User: My starting design is a 93-residue minibinder: SPEDEVLDDILVIIRKLQTLADLLAEVADDNPFARIGLGIVRHRIEFYRDLYRIFVRKQAGDEDAEAELPDLLDELERDAARFDAELEALLRQ

Its target is a WXG100 family type VII secretion target from Lysinibacter cavernae: MSLSQIESAVRAIDTEIERLRSRMLLLESSWSGEAQQSFFSRMRKCEAQLNRLQHLAADARRVAQTSVTRLNEFDNQRAVAWKL

A model of the two together, with the target as the first chain:
């Protein structure tokens, strides 16, 4: 259903963002090194947020199905999702 | 040219984000993660539109364009932090 299409769309966007980053390395003589480094490092942090949408269906199912054990599920999920 | 290729890549990203926004909007009423995700995607579209404009100005020789990149990235990081807080709150429900 629409959730699998969403996961595929997120993967396609991630691929295009990696392509953009690769092409920007070819522009290093046009941009200052400081501007390039700031762009690369700060963009990488924000890509992790977009990638969380790949797990959208799994996260929604966990919330709906495991309310009785929600605290343990939440703590385990945070440890895995944030530490990787 | 390499600059034209970067501009084309940004436009492809925007189009794919727009498609993703449409898909998320289809399920946002029934899926709270999709509702937050839609907000993320819409702010990211605006970021890439602003980034596109900076690159166009840089290609046209506007030396002030590069100086705008830090402020754009500050805004991106603030929006990302806000949405992370929304996701954290949802996971604790």
């Amino acid at each position: 259903m629409s959730l699998s299409q969403i996961e595929s769309a997120v993967r396609a966007i991630d691929t295009e963002i990696e392509r953009l980053r690769s092409r920007m390395l070819l522009l290093e003589s046009s941009w200052s090194g400081e501007a390039q480094q700031s762009f690369f490092s700060r963009m990488r942090k924000c890509e992790a947020q977009l990638n969380r949408l790949q797990h959208l269906a799994a996260d929604a199912r966990r919330v709906a199905q495991t309310s009785v054990t929600r605290l343990n599920e939440f703590d385990n999920q945070r440890a895995v999702a944030w530490k990787l | 040219s390499p600059e034209d290729e970067v501009l084309d890549d940004i436009l492809v990203i925007i189009r794919k984000l727009q498609t993703l926004a449409d898909l998320l909007a289809e399920v946002a009423d029934d899926n709270p993660f999709a509702r937050i995700g839609l907000g993320i995607v819409r702010h990211r579209i605006e970021f890439y539109r602003d980034l596109y404009r900076i690159f166009v100005r840089k290609q046209a020789g506007d030396e002030d364009a590069e100086a705008e990149l830090p402020d754009l990235l500050d805004e991106l990081e603030r929006d990302a932090a806000r949405f992370d807080a929304e996701l954290e709150a949802l996971l604790r429900q």

How does the design sit?

Advisor: Its first helix lies along the target from Gln5 to Leu27, while the other two cover the target's Trp31 loop and the helix carrying Arg42, Met43 and Gln49. All structures and outcomes here are computed predictions, not assay results.

User: The first trial puts lysine in place of Leu23, lysine in place of Glu77 and proline in place of Gln93. The leucine touches target Gln5 and Ile6, the glutamate pairs with Arg42, and the glutamine grazes Arg70. Is binding worse?

Advisor: Yes, predicted binding is far worse. Lys23 only brushes target Gln5, Lys77 puts positive charge beside Arg42, and Pro93 has no lasting contact. Lost packing and repulsion probably both contribute. The start remains the parent, the best design so far.

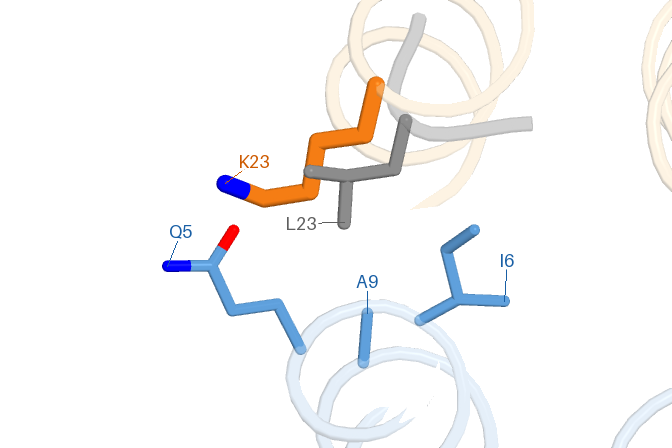
Lysine (orange) in place of Leu23 (gray), with target Gln5, Ile6 and Ala9 (blue). Each close-up shows one of several predicted models, with close polar atoms joined by dashes; a bond that most other predictions lack is treated as absent in the text.

User: Next come isoleucine in place of Leu24, tyrosine in place of Leu91 and leucine in place of Arg92. Leu24 meets target Ile6; the others graze Arg52 and Arg70. Is binding preserved?

Advisor: Essentially, yes, in the prediction. Ile24 keeps target Ile6, Leu92 sits free, and Tyr91 hydrogen-bonds to Asp59, apparently for little net benefit.

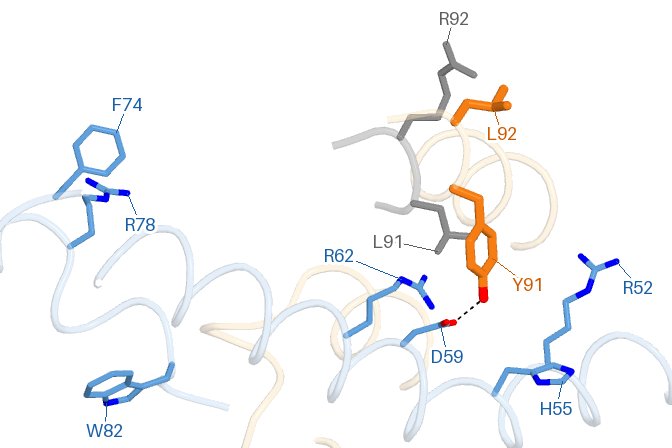
Tyrosine in place of Leu91 and leucine in place of Arg92, with target Arg52 and Asp59.

User: Pro2 skims target Leu27, and Leu76 touches Cys46. For tighter binding, is threonine in place of Pro2 with aspartate in place of Leu76 worth synthesizing?

Advisor: Probably not; modelled binding is unchanged. Thr2 rests on target Leu26 and Leu27, and Asp76 keeps Cys46, but lost contacts farther along the first helix may offset any gain.

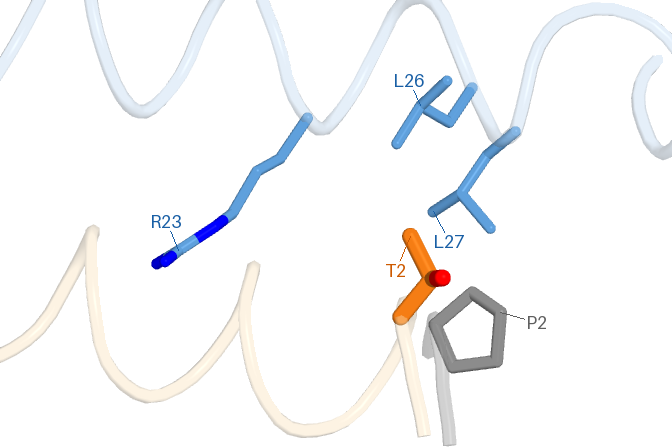
Threonine in place of Pro2, with target Leu26 and Leu27.

User: Binder Ile13 touches target Glu16, Ile17 and Leu20, and Ile40 touches Gln49. Would valine in place of Ile13 and threonine in place of Ile40 compromise the hold?

Advisor: Unlikely; the predicted hold stays the same. The smaller side chains release target Leu20 and Gln49, but binder Tyr48 reaches target Ile17 and Leu20, perhaps compensating.

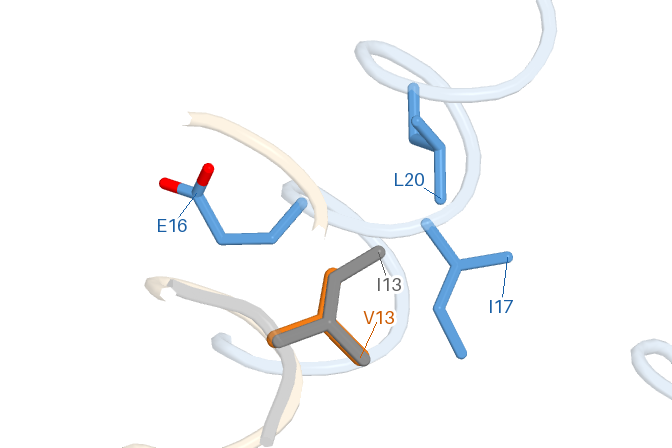
Valine in place of Ile13, with target Glu16, Ile17 and Leu20.

User: Glu5 forms a salt bridge with target Arg23, and Val12 touches Glu16. Where do aspartate in place of Glu5 and threonine in place of Val12 leave the design?

Advisor: Level with the parent in computed binding. Both keep their neighbours, though the shorter Asp5 loses the bridge, suggesting it is dispensable.

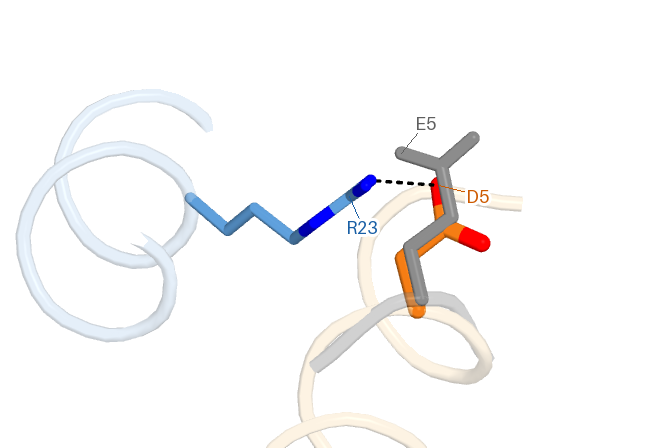
Aspartate in place of Glu5, with target Arg23.

User: Leu73 lies against target Ser38 and Arg42, and Glu77 pairs with that arginine. Is binding worse with aspartate in place of Leu73 and glutamine in place of Glu77?

Advisor: Yes, much worse, by prediction. Gln77 touches target Arg42 without a salt bridge, while Asp73 forms one and meets Phe39. Burying charge against that ring may cost more than the new bridge repays.

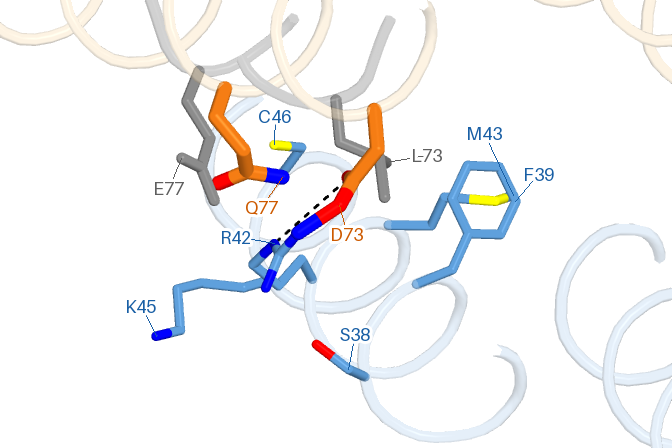
Aspartate in place of Leu73 and glutamine in place of Glu77, with target Phe39 and Arg42.

User: Now take proline in place of Glu5, serine in place of Asp9 and phenylalanine in place of Leu17. Both acids pair with target Arg23, Asp9 lies near Glu16, and Leu17 touches target Ile13. Is binding preserved?

Advisor: Preserved and improved, the predictions say, so this becomes the parent. Pro5's backbone and Ser9 hydrogen-bond to target Arg23, Pro5 also meets Leu27, and Phe17 adds Leu50. Extra packing and less repulsion from target Glu16 could explain it, though no change is isolated.

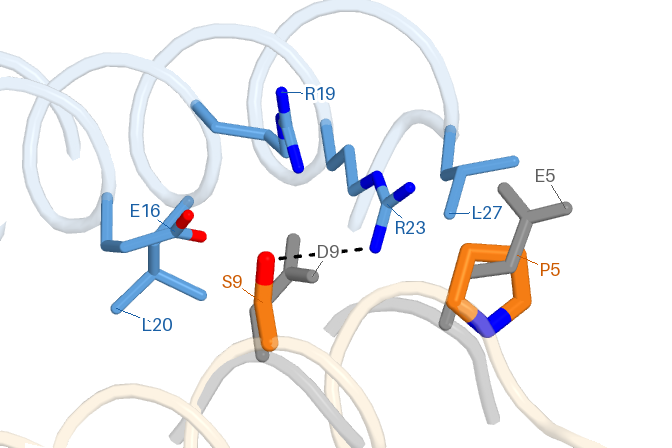
Serine in place of Asp9 and proline in place of Glu5, with target Glu16, Arg23 and Leu27.

User: Ser9 hydrogen-bonds to target Arg23, Leu76 touches Cys46, and Ala80's backbone bonds to Gln49. Is a variant with alanine in place of Ser9, isoleucine in place of Leu76 and asparagine in place of Ala80 worth making?

Advisor: No, it is expected to bind worse. Asn80 adds packing against target Cys46 and Gln49, but Ala9 lacks the bonding hydroxyl and Ile76 nearly leaves Cys46. Either loss could be responsible.

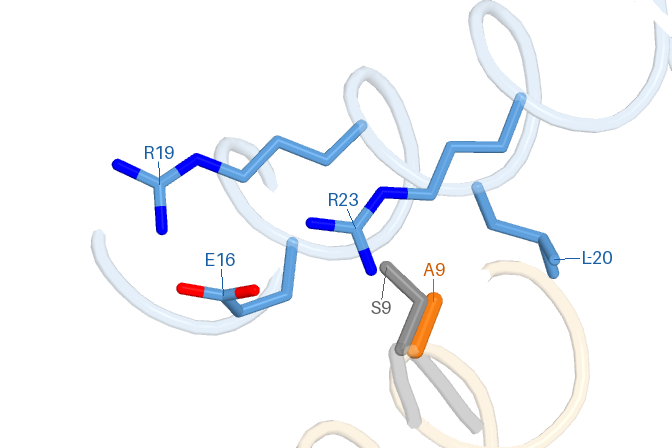
Alanine in place of Ser9, with target Leu20 and Arg23.

User: Asn31 hydrogen-bonds to target Ala57's backbone, and Phe47 rests on Met43. Would leucine in place of Asn31 and isoleucine in place of Phe47 compromise the hold?

Advisor: Yes, the predicted loss is large. No reliable bound arrangement emerges, so the new contacts are unknown. Losing the amide's bond or the aromatic packing is only a possible cause.

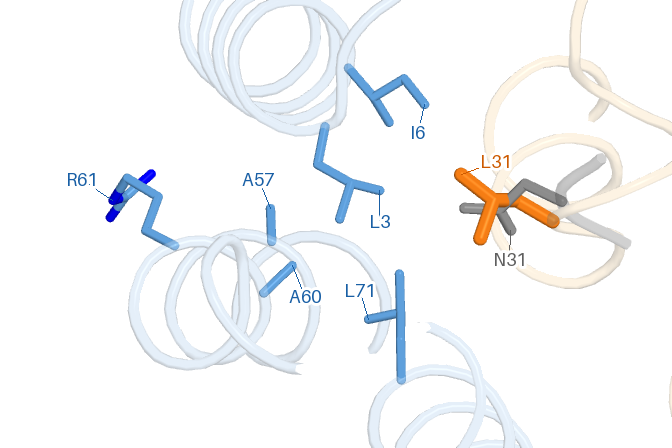
Leucine in place of Asn31, with target Ala57, Ala60 and Arg61.

User: Ser9 meets target Leu20 and Arg23, and Ile36 touches Leu53. Where does the design stand with aspartate in place of Ser9 and leucine in place of Ile36?

Advisor: Behind the parent, as modelled. Asp9 regains the salt bridge to target Arg23 but sits near negative Glu16, and Leu36 loses Leu53. Repulsion and poorer fit plausibly outweigh the bridge.

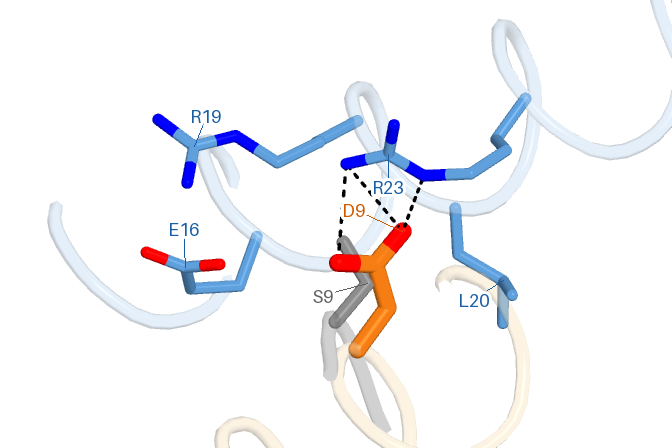
Aspartate in place of Ser9, with target Glu16 and Arg23.

User: Leu73 now touches target Phe39 and Arg42, and Ala80's backbone bonds to Gln49. Is binding worse with isoleucine in place of Leu73 and serine in place of Ala80?

Advisor: No, predicted binding is better, and this becomes the parent. Ile73 additionally reaches target Met43, while Ser80 touches Cys46 and adds a hydrogen bond to Gln49. A closer fit along this helix is the likely reason.

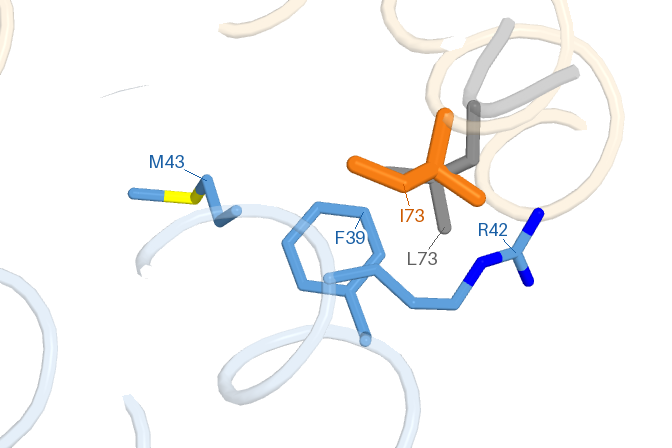
Isoleucine in place of Leu73, with target Phe39, Arg42 and Met43.

User: Consider glycine in place of Arg35, valine in place of Lys58 and glutamate in place of Gln59. Arg35 has no stable partner, Lys58 touches target Leu27 and bonds to Glu28's backbone, and Gln59 grazes Leu27. Is binding preserved?

Advisor: Yes, computed binding is essentially preserved. Val58 loses both contacts, and the other two positions gain none, so this edge seems to contribute little.

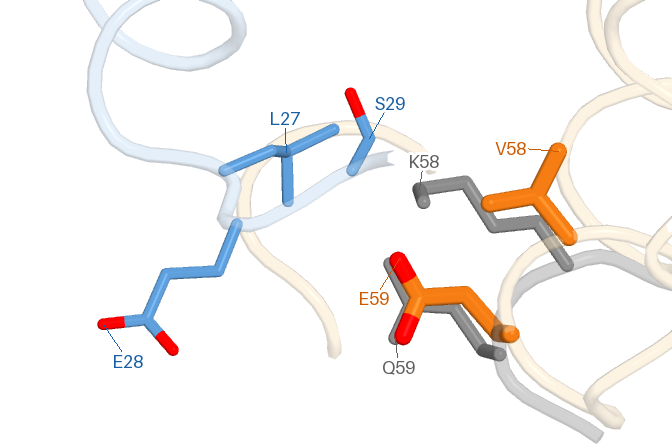
Valine in place of Lys58 and glutamate in place of Gln59, with target Leu27 and Glu28.

User: Ile10 touches target Leu20; Phe33 covers Leu56, Ala57 and Ala60; Leu69 meets Trp31 and Phe39. Are threonine in place of Ile10, serine in place of Phe33 and lysine in place of Leu69 worth synthesizing together?

Advisor: No, weaker binding is expected. Lys69 keeps its partners, but Thr10 scarcely reaches target Leu20, Ser33 retains only Leu56, and binder Asn31 and Ile36 lose their contacts. These polar replacements probably cover the hydrophobic surface poorly.

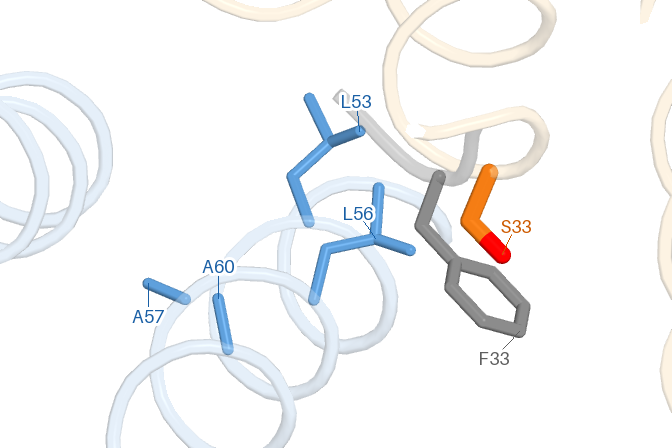
Serine in place of Phe33, with target Leu56, Ala57 and Ala60.

User: Pro2 now sits free, while Ser80 touches target Cys46 and bonds to Gln49. Would leucine in place of Pro2 and asparagine in place of Ser80 loosen the hold?

Advisor: Unlikely; the modelled hold is similar. Leu2 brushes target Leu26 and Leu27. Asn80 keeps both neighbours and the backbone bond, suggesting serine's hydroxyl is optional.

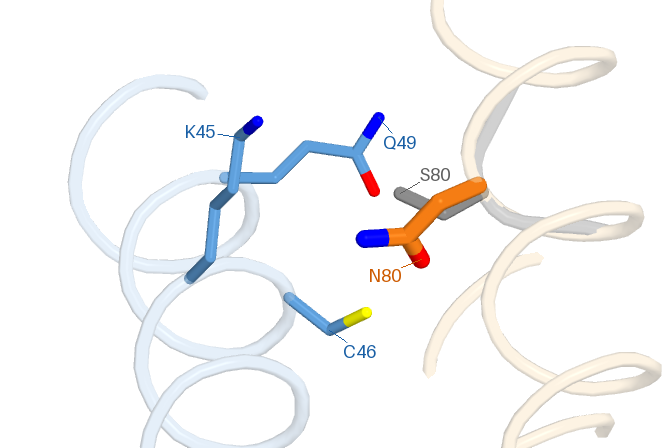
Asparagine in place of Ser80, with target Cys46 and Gln49.

User: Binder Val12 and Ile13 touch target Glu16, the isoleucine also meeting Ile17 and Leu20. Where do threonine in place of Val12 and valine in place of Ile13 leave binding?

Advisor: Level with the parent, by prediction. Both keep target Glu16. Val13 loses target Leu20, and binder Tyr48 again appears to fill in.

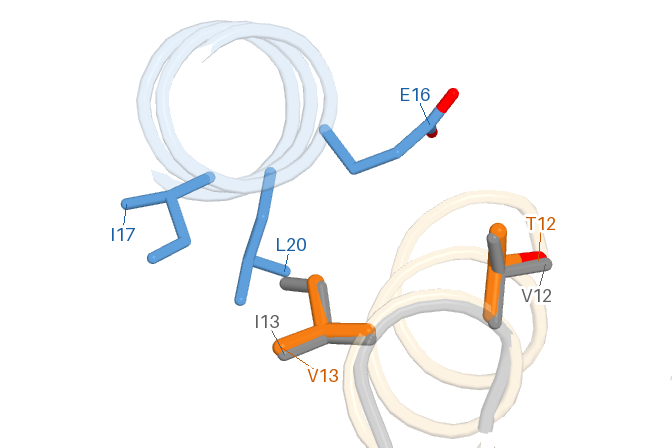
Valine in place of Ile13 and threonine in place of Val12, with target Glu16, Ile17 and Leu20.

User: Lys16 lies on target Ala12, Ile13 and Glu16, and Glu66 hydrogen-bonds to Ser29, Ser30 and Trp31. Is binding worse with arginine in place of Lys16 and lysine in place of Glu66?

Advisor: No, predicted binding is about the same. Arg16 keeps only target Ile13, and Lys66 only Ser30's backbone. The contacts do not explain this tolerance.

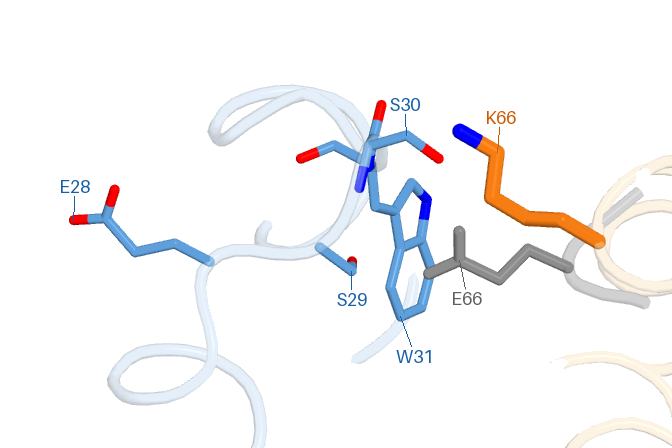
Lysine in place of Glu66, with target Ser29, Ser30 and Trp31.

User: Phe17 touches target Ile13, Ala67 has no regular partner, and Ser80 meets Cys46 and Gln49. Does binding survive leucine in place of Phe17, aspartate in place of Ala67 and alanine in place of Ser80?

Advisor: Yes, essentially intact, as computed. Leu17 keeps target Ile13, Asp67 stays free, and Ala80 loses just the side-chain bond to Gln49. These reversions suggest the earlier gains owe more to binder positions 5, 9 and 73.

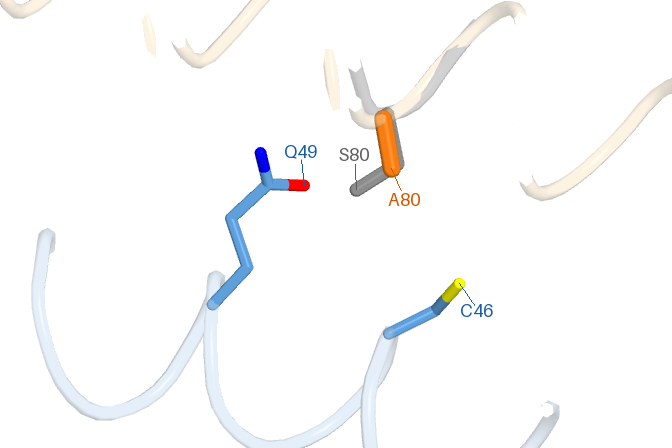
Alanine in place of Ser80, with target Cys46 and Gln49.

User: Which design is best overall?

Advisor: The parent carrying Pro5, Ser9, Phe17, Ile73 and Ser80, which has a confidently modelled interface and better predicted binding than the start: SPEDPVLDSILVIIRKFQTLADLLAEVADDNPFARIGLGIVRHRIEFYRDLYRIFVRKQAGDEDAEAELPDLIDELERDSARFDAELEALLRQ

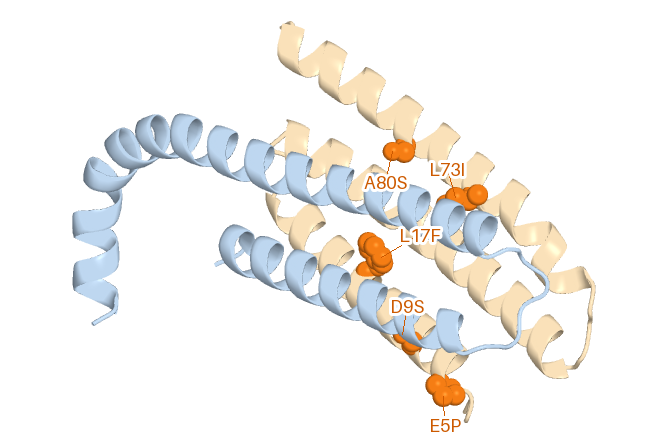
The final complex, with the target pale blue, the binder pale orange and changed side chains as orange spheres.

User: What does this target want from a binder?

Advisor: The predictions favor broad hydrophobic coverage: binder positions 10, 13, 17, 20 and 23 along the target's Ile6-to-Leu20 face, Phe33 and Ile36 over target Leu53 to Ala60, and Phe47 and Ile73 around target Met43. Among polar residues, they favor neutral Ser9 between target Glu16 and Arg23, Asn31 at target Ala57's backbone, and acidic Glu77 beside target Arg42. Binder positions 2, 12, 58, 66 and 80 look tolerant.

They disfavor aspartate at binder position 9 or 73, lysine at 23 or 77, small polar residues at 10 and 33, and replacing Asn31 and Phe47 together. Because every trial combines changes, each single-position preference remains an inference.